Engineer: The starting design is a nanobody against a PilZ domain-containing protein from Stutzerimonas.

Target sequence: MSDERRQQQRLPIPVTLEVFDASSGERLGRVVDLSLGGFMLLSEQPQTEGAHRCRITRIPPSVGLEELILGTECLWSRAGADDRHHWSGFHFDDLDEAQHLHLQALLECFSHTP

Starting nanobody: QVQLVESGGGLVQSGDSLRLSCTASGRLSEIAFAGWYRQAPGKRRELVADINRGGITSYADSVKGRFTISRDNTKDTVYLQMNSLKPEDTAVYYCNALRYYGSGDYWGKGTQVTVSS

In silico complex, binder last:
Amino acid sequence: MSDERRQQQRLPIPVTLEVFDASSGERLGRVVDLSLGGFMLLSEQPQTEGAHRCRITRIPPSVGLEELILGTECLWSRAGADDRHHWSGFHFDDLDEAQHLHLQALLECFSHTP
Amino acid sequence: QVQLVESGGGLVQSGDSLRLSCTASGRLSEIAFAGWYRQAPGKRRELVADINRGGITSYADSVKGRFTISRDNTKDTVYLQMNSLKPEDTAVYYCNALRYYGSGDYWGKGTQVTVSS
Repeated sequence: MSDERRQQQRLPIPVTLEVFDASSGERLGRVVDLSLGGFMLLSEQPQTEGAHRCRITRIPPSVGLEELILGTECLWSRAGADDRHHWSGFHFDDLDEAQHLHLQALLECFSHTP
Repeated sequence: QVQLVESGGGLVQSGDSLRLSCTASGRLSEIAFAGWYRQAPGKRRELVADINRGGITSYADSVKGRFTISRDNTKDTVYLQMNSLKPEDTAVYYCNALRYYGSGDYWGKGTQVTVSS
């Protein structure tokens, strides 16, 4: 049972990471660009500049984490040309060694197509 | 520190196509967001197309299906392909970029597009 489901889950499935504010529990949006220095969020609402503790979820099981909680700073937020979506840039606060390794593993699994 | 240079504007007839280019003086891969704005005489500057570093795009309703934004990081260039041009598209077109870790926007000087009937 679990072996067949694991084989099925190993097929190329697009990774969609969801971000929540760790303090309020509010869903902020989904990750559309990720690096060791930060991420870009796509959301239906503008984001407030400044400090956010972000909870990154929907992490693929292969990474070995249910979620990743990181301190961040929202540097900018702006409406897209369609007036329905917002783009926001987040910078990670200082990462310890464990957080850095987890983020690297996540980057290897993160998939998005231009 | 980042300089943006637009090119490709001109005078064309209704129904024609133009391709605008915006070349960055730094690495385009450091640009988190790039966009094309336009300003027609007597109107506010409006965002018509945008693209993030990963290639996700959005468009104003007035240009959907006619305009396509793209980027080529090897040439540090963002493009706007404008097809089926209309006189209403006449404007100065400005390239805009925002870095991940920088402050403020960077703007080009603009390029004129004039569409005659």

How does it sit?

Analyst: It lies across several strands and an adjoining loop. All structures and binding effects here are computed, not measured, and numbering runs sequentially along each chain rather than by an antibody scheme.

In CDR1, F33 rests against the target's R78 and W87. In CDR2, N52 and I56 also meet W87, R53 forms a salt bridge with target D33, and D50 and S58 hydrogen-bond to the backbone of target A81. From CDR3, L98 lies on the target's W76 and R78, D105 pairs with R78, and Y100 and Y101 reach the target's F39 and H91, respectively.

Engineer: What does D50W do in the binder's CDR2?

Analyst: Predicted affinity is lower. D50 sits against target G80 and hydrogen-bonds to the A81 backbone, whereas the tryptophan design has no reliable pose. A large ring may fit poorly so close to that loop.

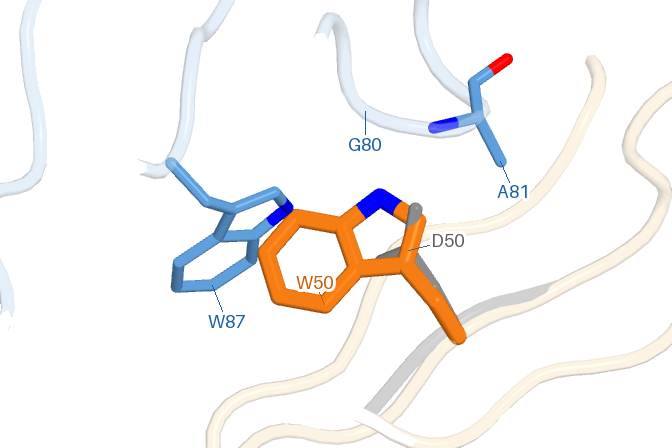
D50W overlaid on the earlier pose near target G80, A81 and W87, with the old side chain gray, the new one orange and target residues blue. In every panel, a dashed line is a polar contact in that particular model; some don't hold up in repeat predictions, and the text doesn't count them.

Engineer: And R99Y, in CDR3?

Analyst: It is predicted to impair binding. R99 only grazes target W76, yet with tyrosine the nanobody cannot be placed with confidence. The contacts don't explain why.

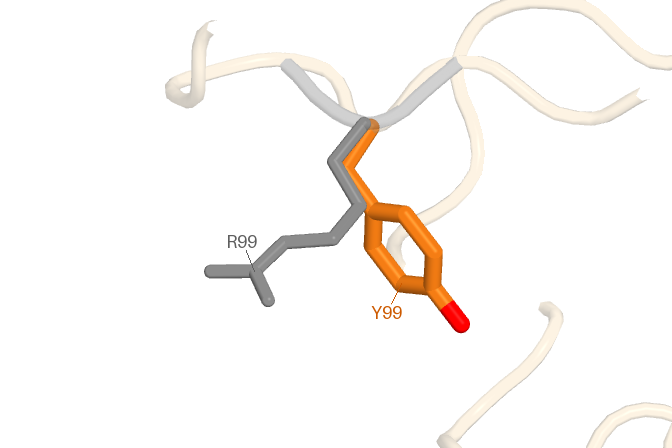
R99Y overlaid on the earlier pose, with no target residue near enough to draw.

Engineer: What about F33R in CDR1?

Analyst: Predicted affinity is much lower. The phenylalanine lies against the target's R78 and W87, and the arginine design has no dependable pose. Replacing a nonpolar surface with a positive charge beside R78 is a plausible cause.

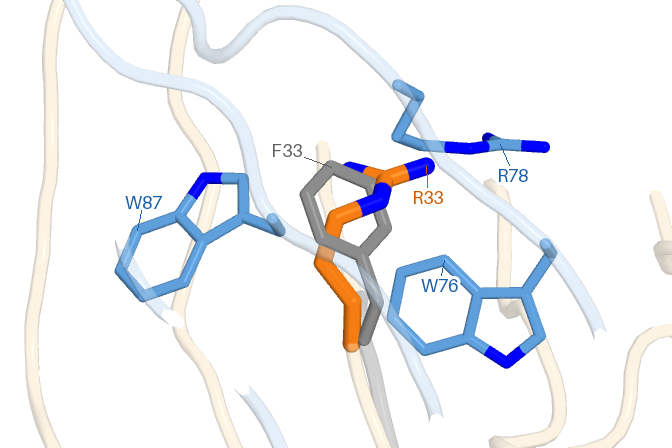
F33R overlaid on the earlier pose near target W76, R78 and W87.

Engineer: How does Y100L fare in CDR3?

Analyst: It is predicted to improve binding greatly, and becomes the baseline. The tyrosine touches target F39 and D33, hydrogen-bonding to the latter. Leucine gives up D33, nestles against F39 and M40, and makes a backbone hydrogen bond to target W76.

Elsewhere, binder F33 gains contact with target M40, D50 meets target W87, and N52 bonds to the backbone of target V32. I infer that a smaller, nonaromatic hydrophobe lets the whole face seat more closely.

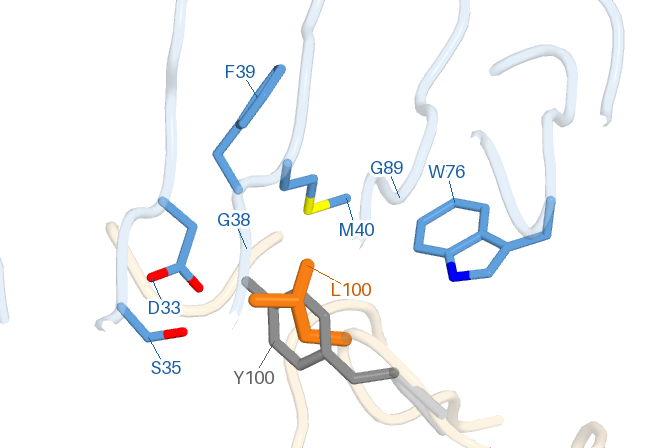
Y100L among target D33, F39, M40 and W76.

Engineer: Next door, what does Y101L do?

Analyst: Predicted affinity is higher, so Y100L/Y101L is the new baseline. With L100 present, Y101 lies on the target's G37, G38 and H91 and hydrogen-bonds to S35 and the G38 backbone. Leucine keeps G37 and H91 and adds target L75, while binder N52 loses touch with target M40. The nonpolar contact with L75 may be worth more than the hydrogen bonds, which water can also supply.

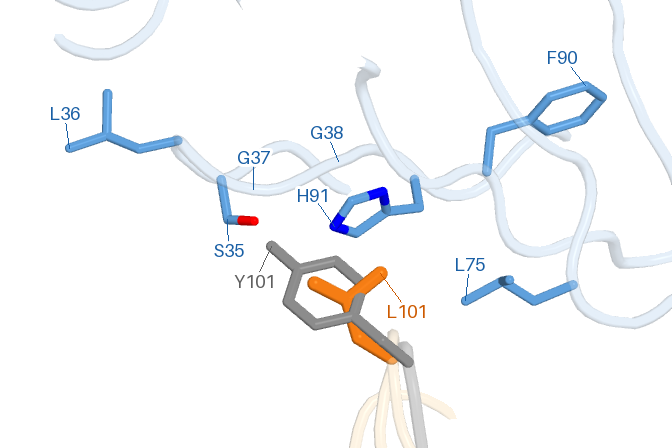
Y101L beside target S35, G37, G38, L75 and H91.

Engineer: What happens with Y59R in CDR2?

Analyst: Predicted affinity is about the same, and the baseline stays. Either residue only brushes the target's A81 and D82, so the new positive charge finds no salt bridge. Binder N52 regains target M40, without evident benefit.

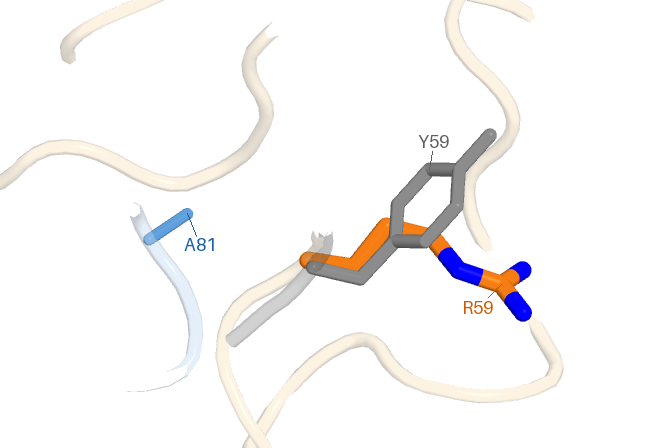
Y59R near target A81.

Engineer: And L100G?

Analyst: That is predicted to impair binding. Glycine holds no lasting contact, losing both the packing on target F39 and M40 and the backbone bond to W76. Binder L101 shifts from the target's G37, L75 and H91 onto G38, F39 and M40, as though filling the vacancy. L100 seems to keep its neighbour in place.

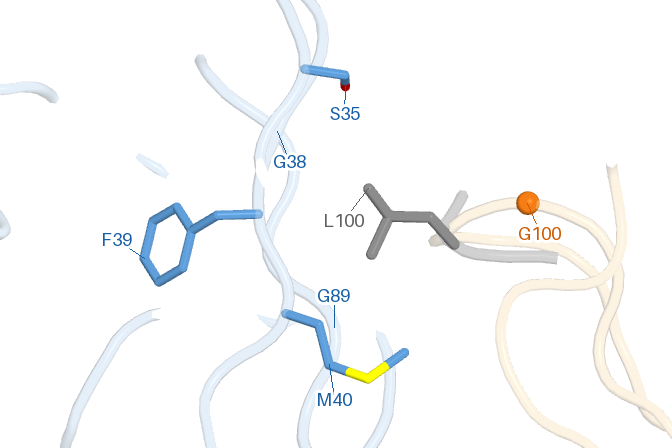
L100G near target G38, F39 and M40.

Engineer: What does L101P do?

Analyst: Predicted affinity falls sharply. Where leucine covers the target's G37, L75 and H91, proline just skims H91. Binder L100 also loses target M40 and its backbone bond to W76. Proline has little reach and restricts the backbone, which probably distorts this stretch of CDR3.

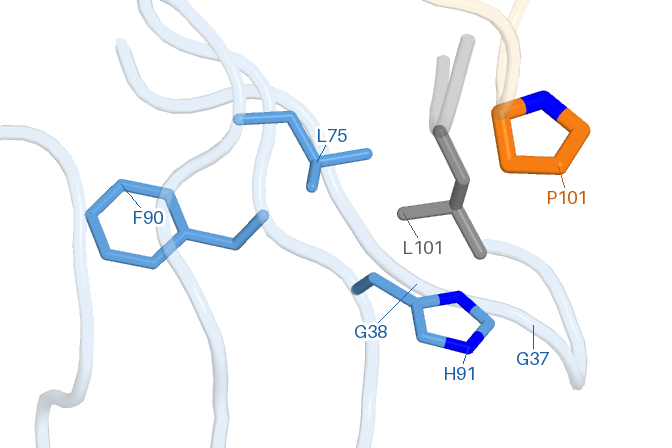
L101P beside target G37, L75 and H91.

Engineer: How about F33L in the binder?

Analyst: Predicted affinity is higher, making F33L/Y100L/Y101L the baseline. Leucine retains the phenylalanine's contacts with target R78 and W87 and adds W76, although binder N96 loses its hydrogen bond to R78. A branched nonpolar side chain may fit among these large residues better than a flat ring, and it avoids the charge that arginine brings.

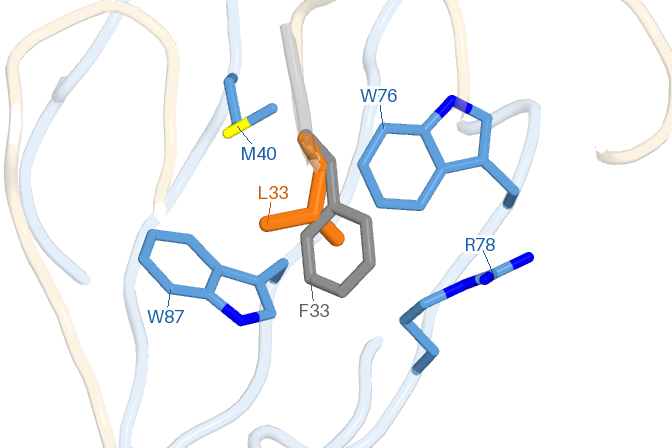
F33L among target M40, W76, R78 and W87.

Engineer: What is the effect of L100E?

Analyst: The mutation is predicted to impair binding. Glutamate keeps none of leucine's steady contacts with target F39, M40 and W76, and binder L101 leaves target L75. A carboxylate is costly to strip of water, which likely makes it a poor match for this nonpolar patch.

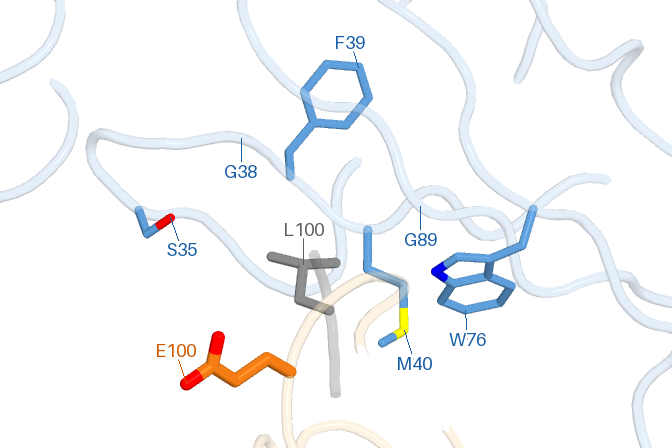
L100E near target F39, M40 and W76.

Engineer: And Y59F?

Analyst: Predicted binding is essentially unchanged. In this baseline, binder Y59 makes a backbone-to-backbone hydrogen bond with target D82. Phenylalanine preserves it, and the hydroxyl appears dispensable.

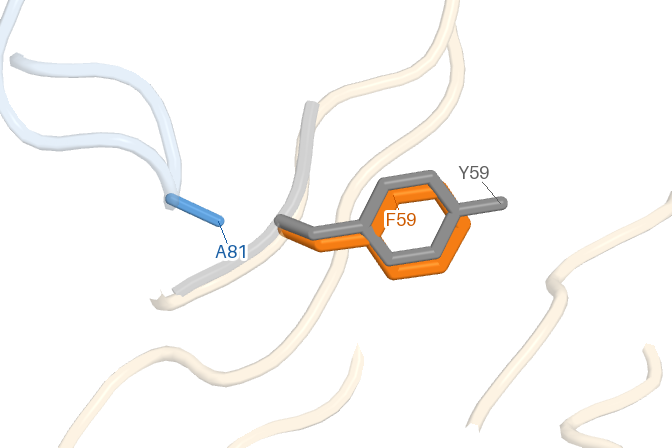
Y59F near target A81.

Engineer: What about Y59A?

Analyst: Predicted affinity stays about level. Alanine loses the backbone bond and only grazes the target's A81 and D82, while binder D50 picks up target G80. Neither the ring nor that bond seems to be essential.

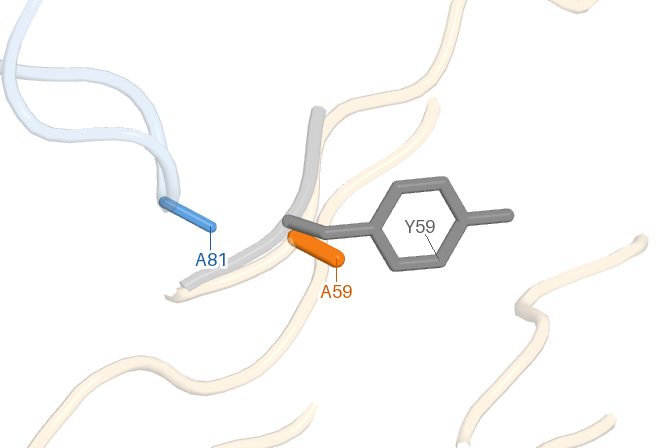
Y59A near target A81.

Engineer: What does S58Y do, also in CDR2?

Analyst: It makes little difference to predicted affinity, so serine stays. S58 bonds to the backbone of target A81 and touches D82. Tyrosine drops that bond but spreads over the target's L42, D82, H85 and W87. Binder D50 gains target G80 and A81, I56 gains target L42, and Y59 loses its bond to D82. The wider packing may merely offset the lost hydrogen bonds.

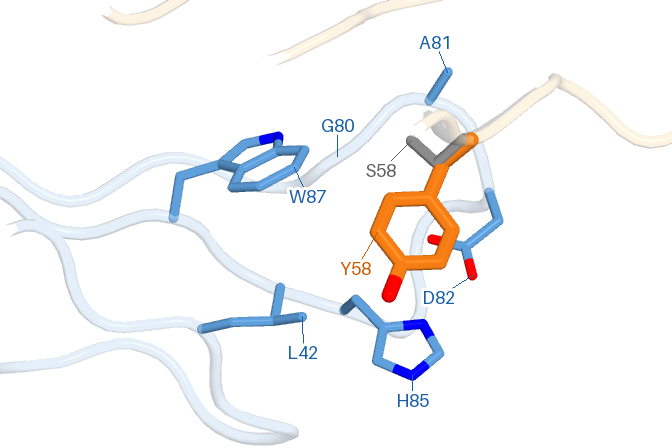
S58Y among target L42, A81, D82, H85 and W87.

Engineer: How does L100S fare?

Analyst: Predicted affinity is lower. Serine makes only glancing contact with target W76, leaving F39 and M40 behind. Binder L101 also loses target L75, and Y59 its bond to target D82. Serine is probably too short and polar to anchor the loop.

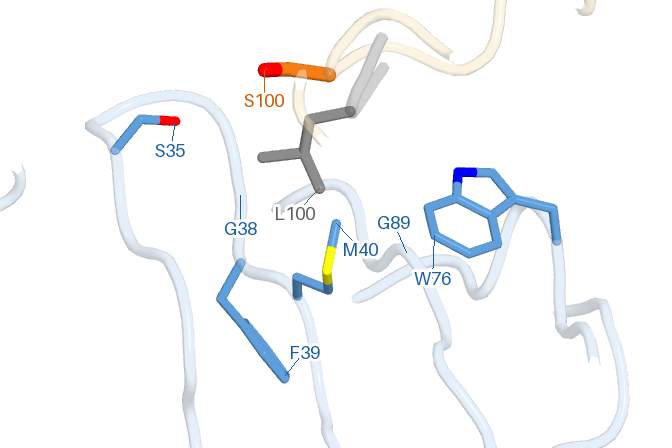
L100S near target F39, M40 and W76.

Engineer: And L100M?

Analyst: The two designs have similar predicted affinity, and leucine is retained. Methionine keeps target F39 and the backbone bond to W76, trading M40 for the target's D33 and G38. Taken with tyrosine, glycine, glutamate and serine, this suggests that the site prefers a medium-sized, nonaromatic hydrophobe.

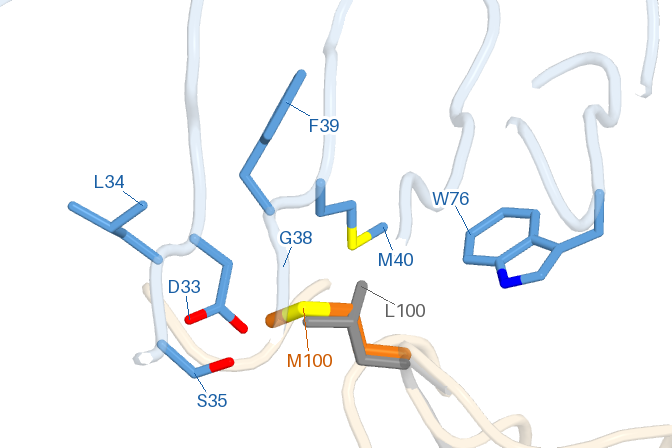
L100M among target D33, G38, F39, M40 and W76.

Engineer: What happens with Y59L?

Analyst: No real change in affinity is predicted. Leucine gives up the backbone bond to target D82 and sits at the fringe of A81 and D82. As with arginine, phenylalanine and alanine, the side chain seems to matter little.

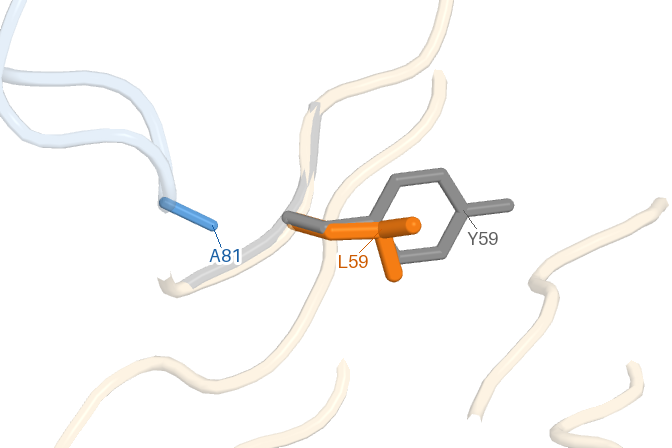
Y59L near target A81.

Engineer: What about R53K in CDR2?

Analyst: Predicted affinity holds roughly steady, and the baseline stands. Arginine lies against target D33 and forms a salt bridge, whereas lysine scarcely reaches it. The bridge may contribute little, though both residues are positive, so the value of the charge itself is untested.

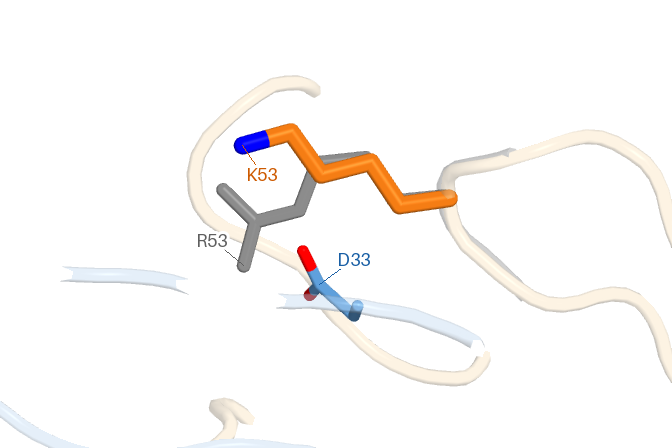
R53K near target D33.

Engineer: What does D50F do?

Analyst: It is predicted to impair binding severely. In this baseline, binder D50 hydrogen-bonds to the target's A81 backbone and to W87, against which it also packs. Phenylalanine, like tryptophan, leaves the pose uncertain. Both add bulk and remove the carboxylate, so crowding, lost hydrogen bonds or both could be responsible.

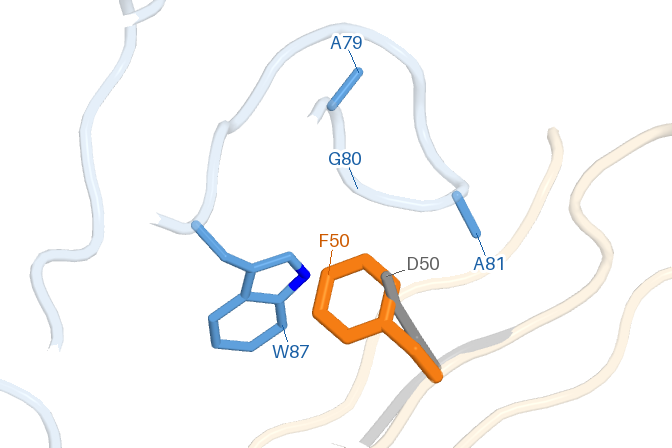
D50F overlaid on the earlier pose near target A79, G80, A81 and W87.

Engineer: And N96E, in CDR3?

Analyst: Predicted affinity is about equal, so asparagine stays. N96 is only marginally in contact with target R78, and glutamate forms a salt bridge with it, while binder R53 loses its packing on target D33. Binder D105 already pairs with R78, which may leave little for another acid to add.

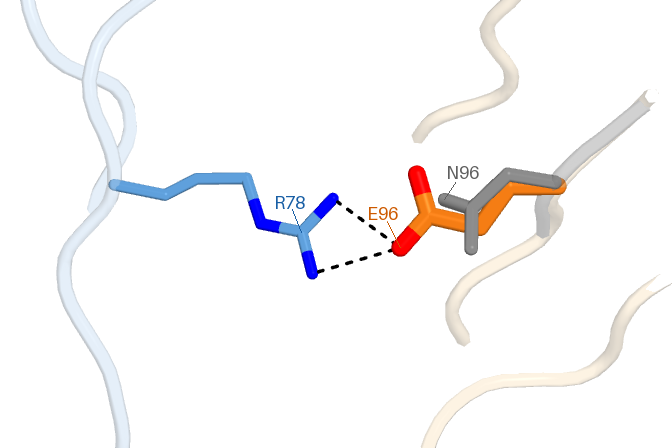
N96E beside target R78.

Engineer: Which design comes out best overall?

Analyst: F33L/Y100L/Y101L, whose predicted affinity is far higher than the starting design's and whose interface is modelled with confidence.

Final nanobody: QVQLVESGGGLVQSGDSLRLSCTASGRLSEIALAGWYRQAPGKRRELVADINRGGITSYADSVKGRFTISRDNTKDTVYLQMNSLKPEDTAVYYCNALRLLGSGDYWGKGTQVTVSS

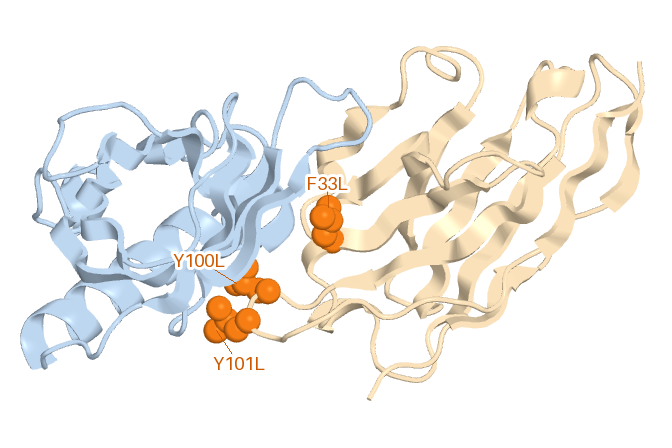
The final complex, with the target pale blue, the binder pale orange and the side chains that differ from the start as orange spheres.

Engineer: What does this target want from a binder?

Analyst: The predictions favor medium-sized aliphatic side chains over aromatic ones at binder positions 33, 100 and 101. Position 100 takes leucine or methionine, covering target F39 with a backbone bond to W76. Leucine at 101 spans the target's G37, L75 and H91, and leucine at 33 fits against W76, R78 and W87.

They also favor keeping binder D50, with its hydrogen bonds to target A81 and W87, and R99, for reasons that remain unclear. Binder position 59 is tolerant, and the extra packing of S58Y and the salt bridge of N96E bring no predicted gain.

What they disfavor in the binder is a large aromatic at 50, arginine at 33, tyrosine at 99, proline at 101, and a tiny, polar or acidic residue at 100.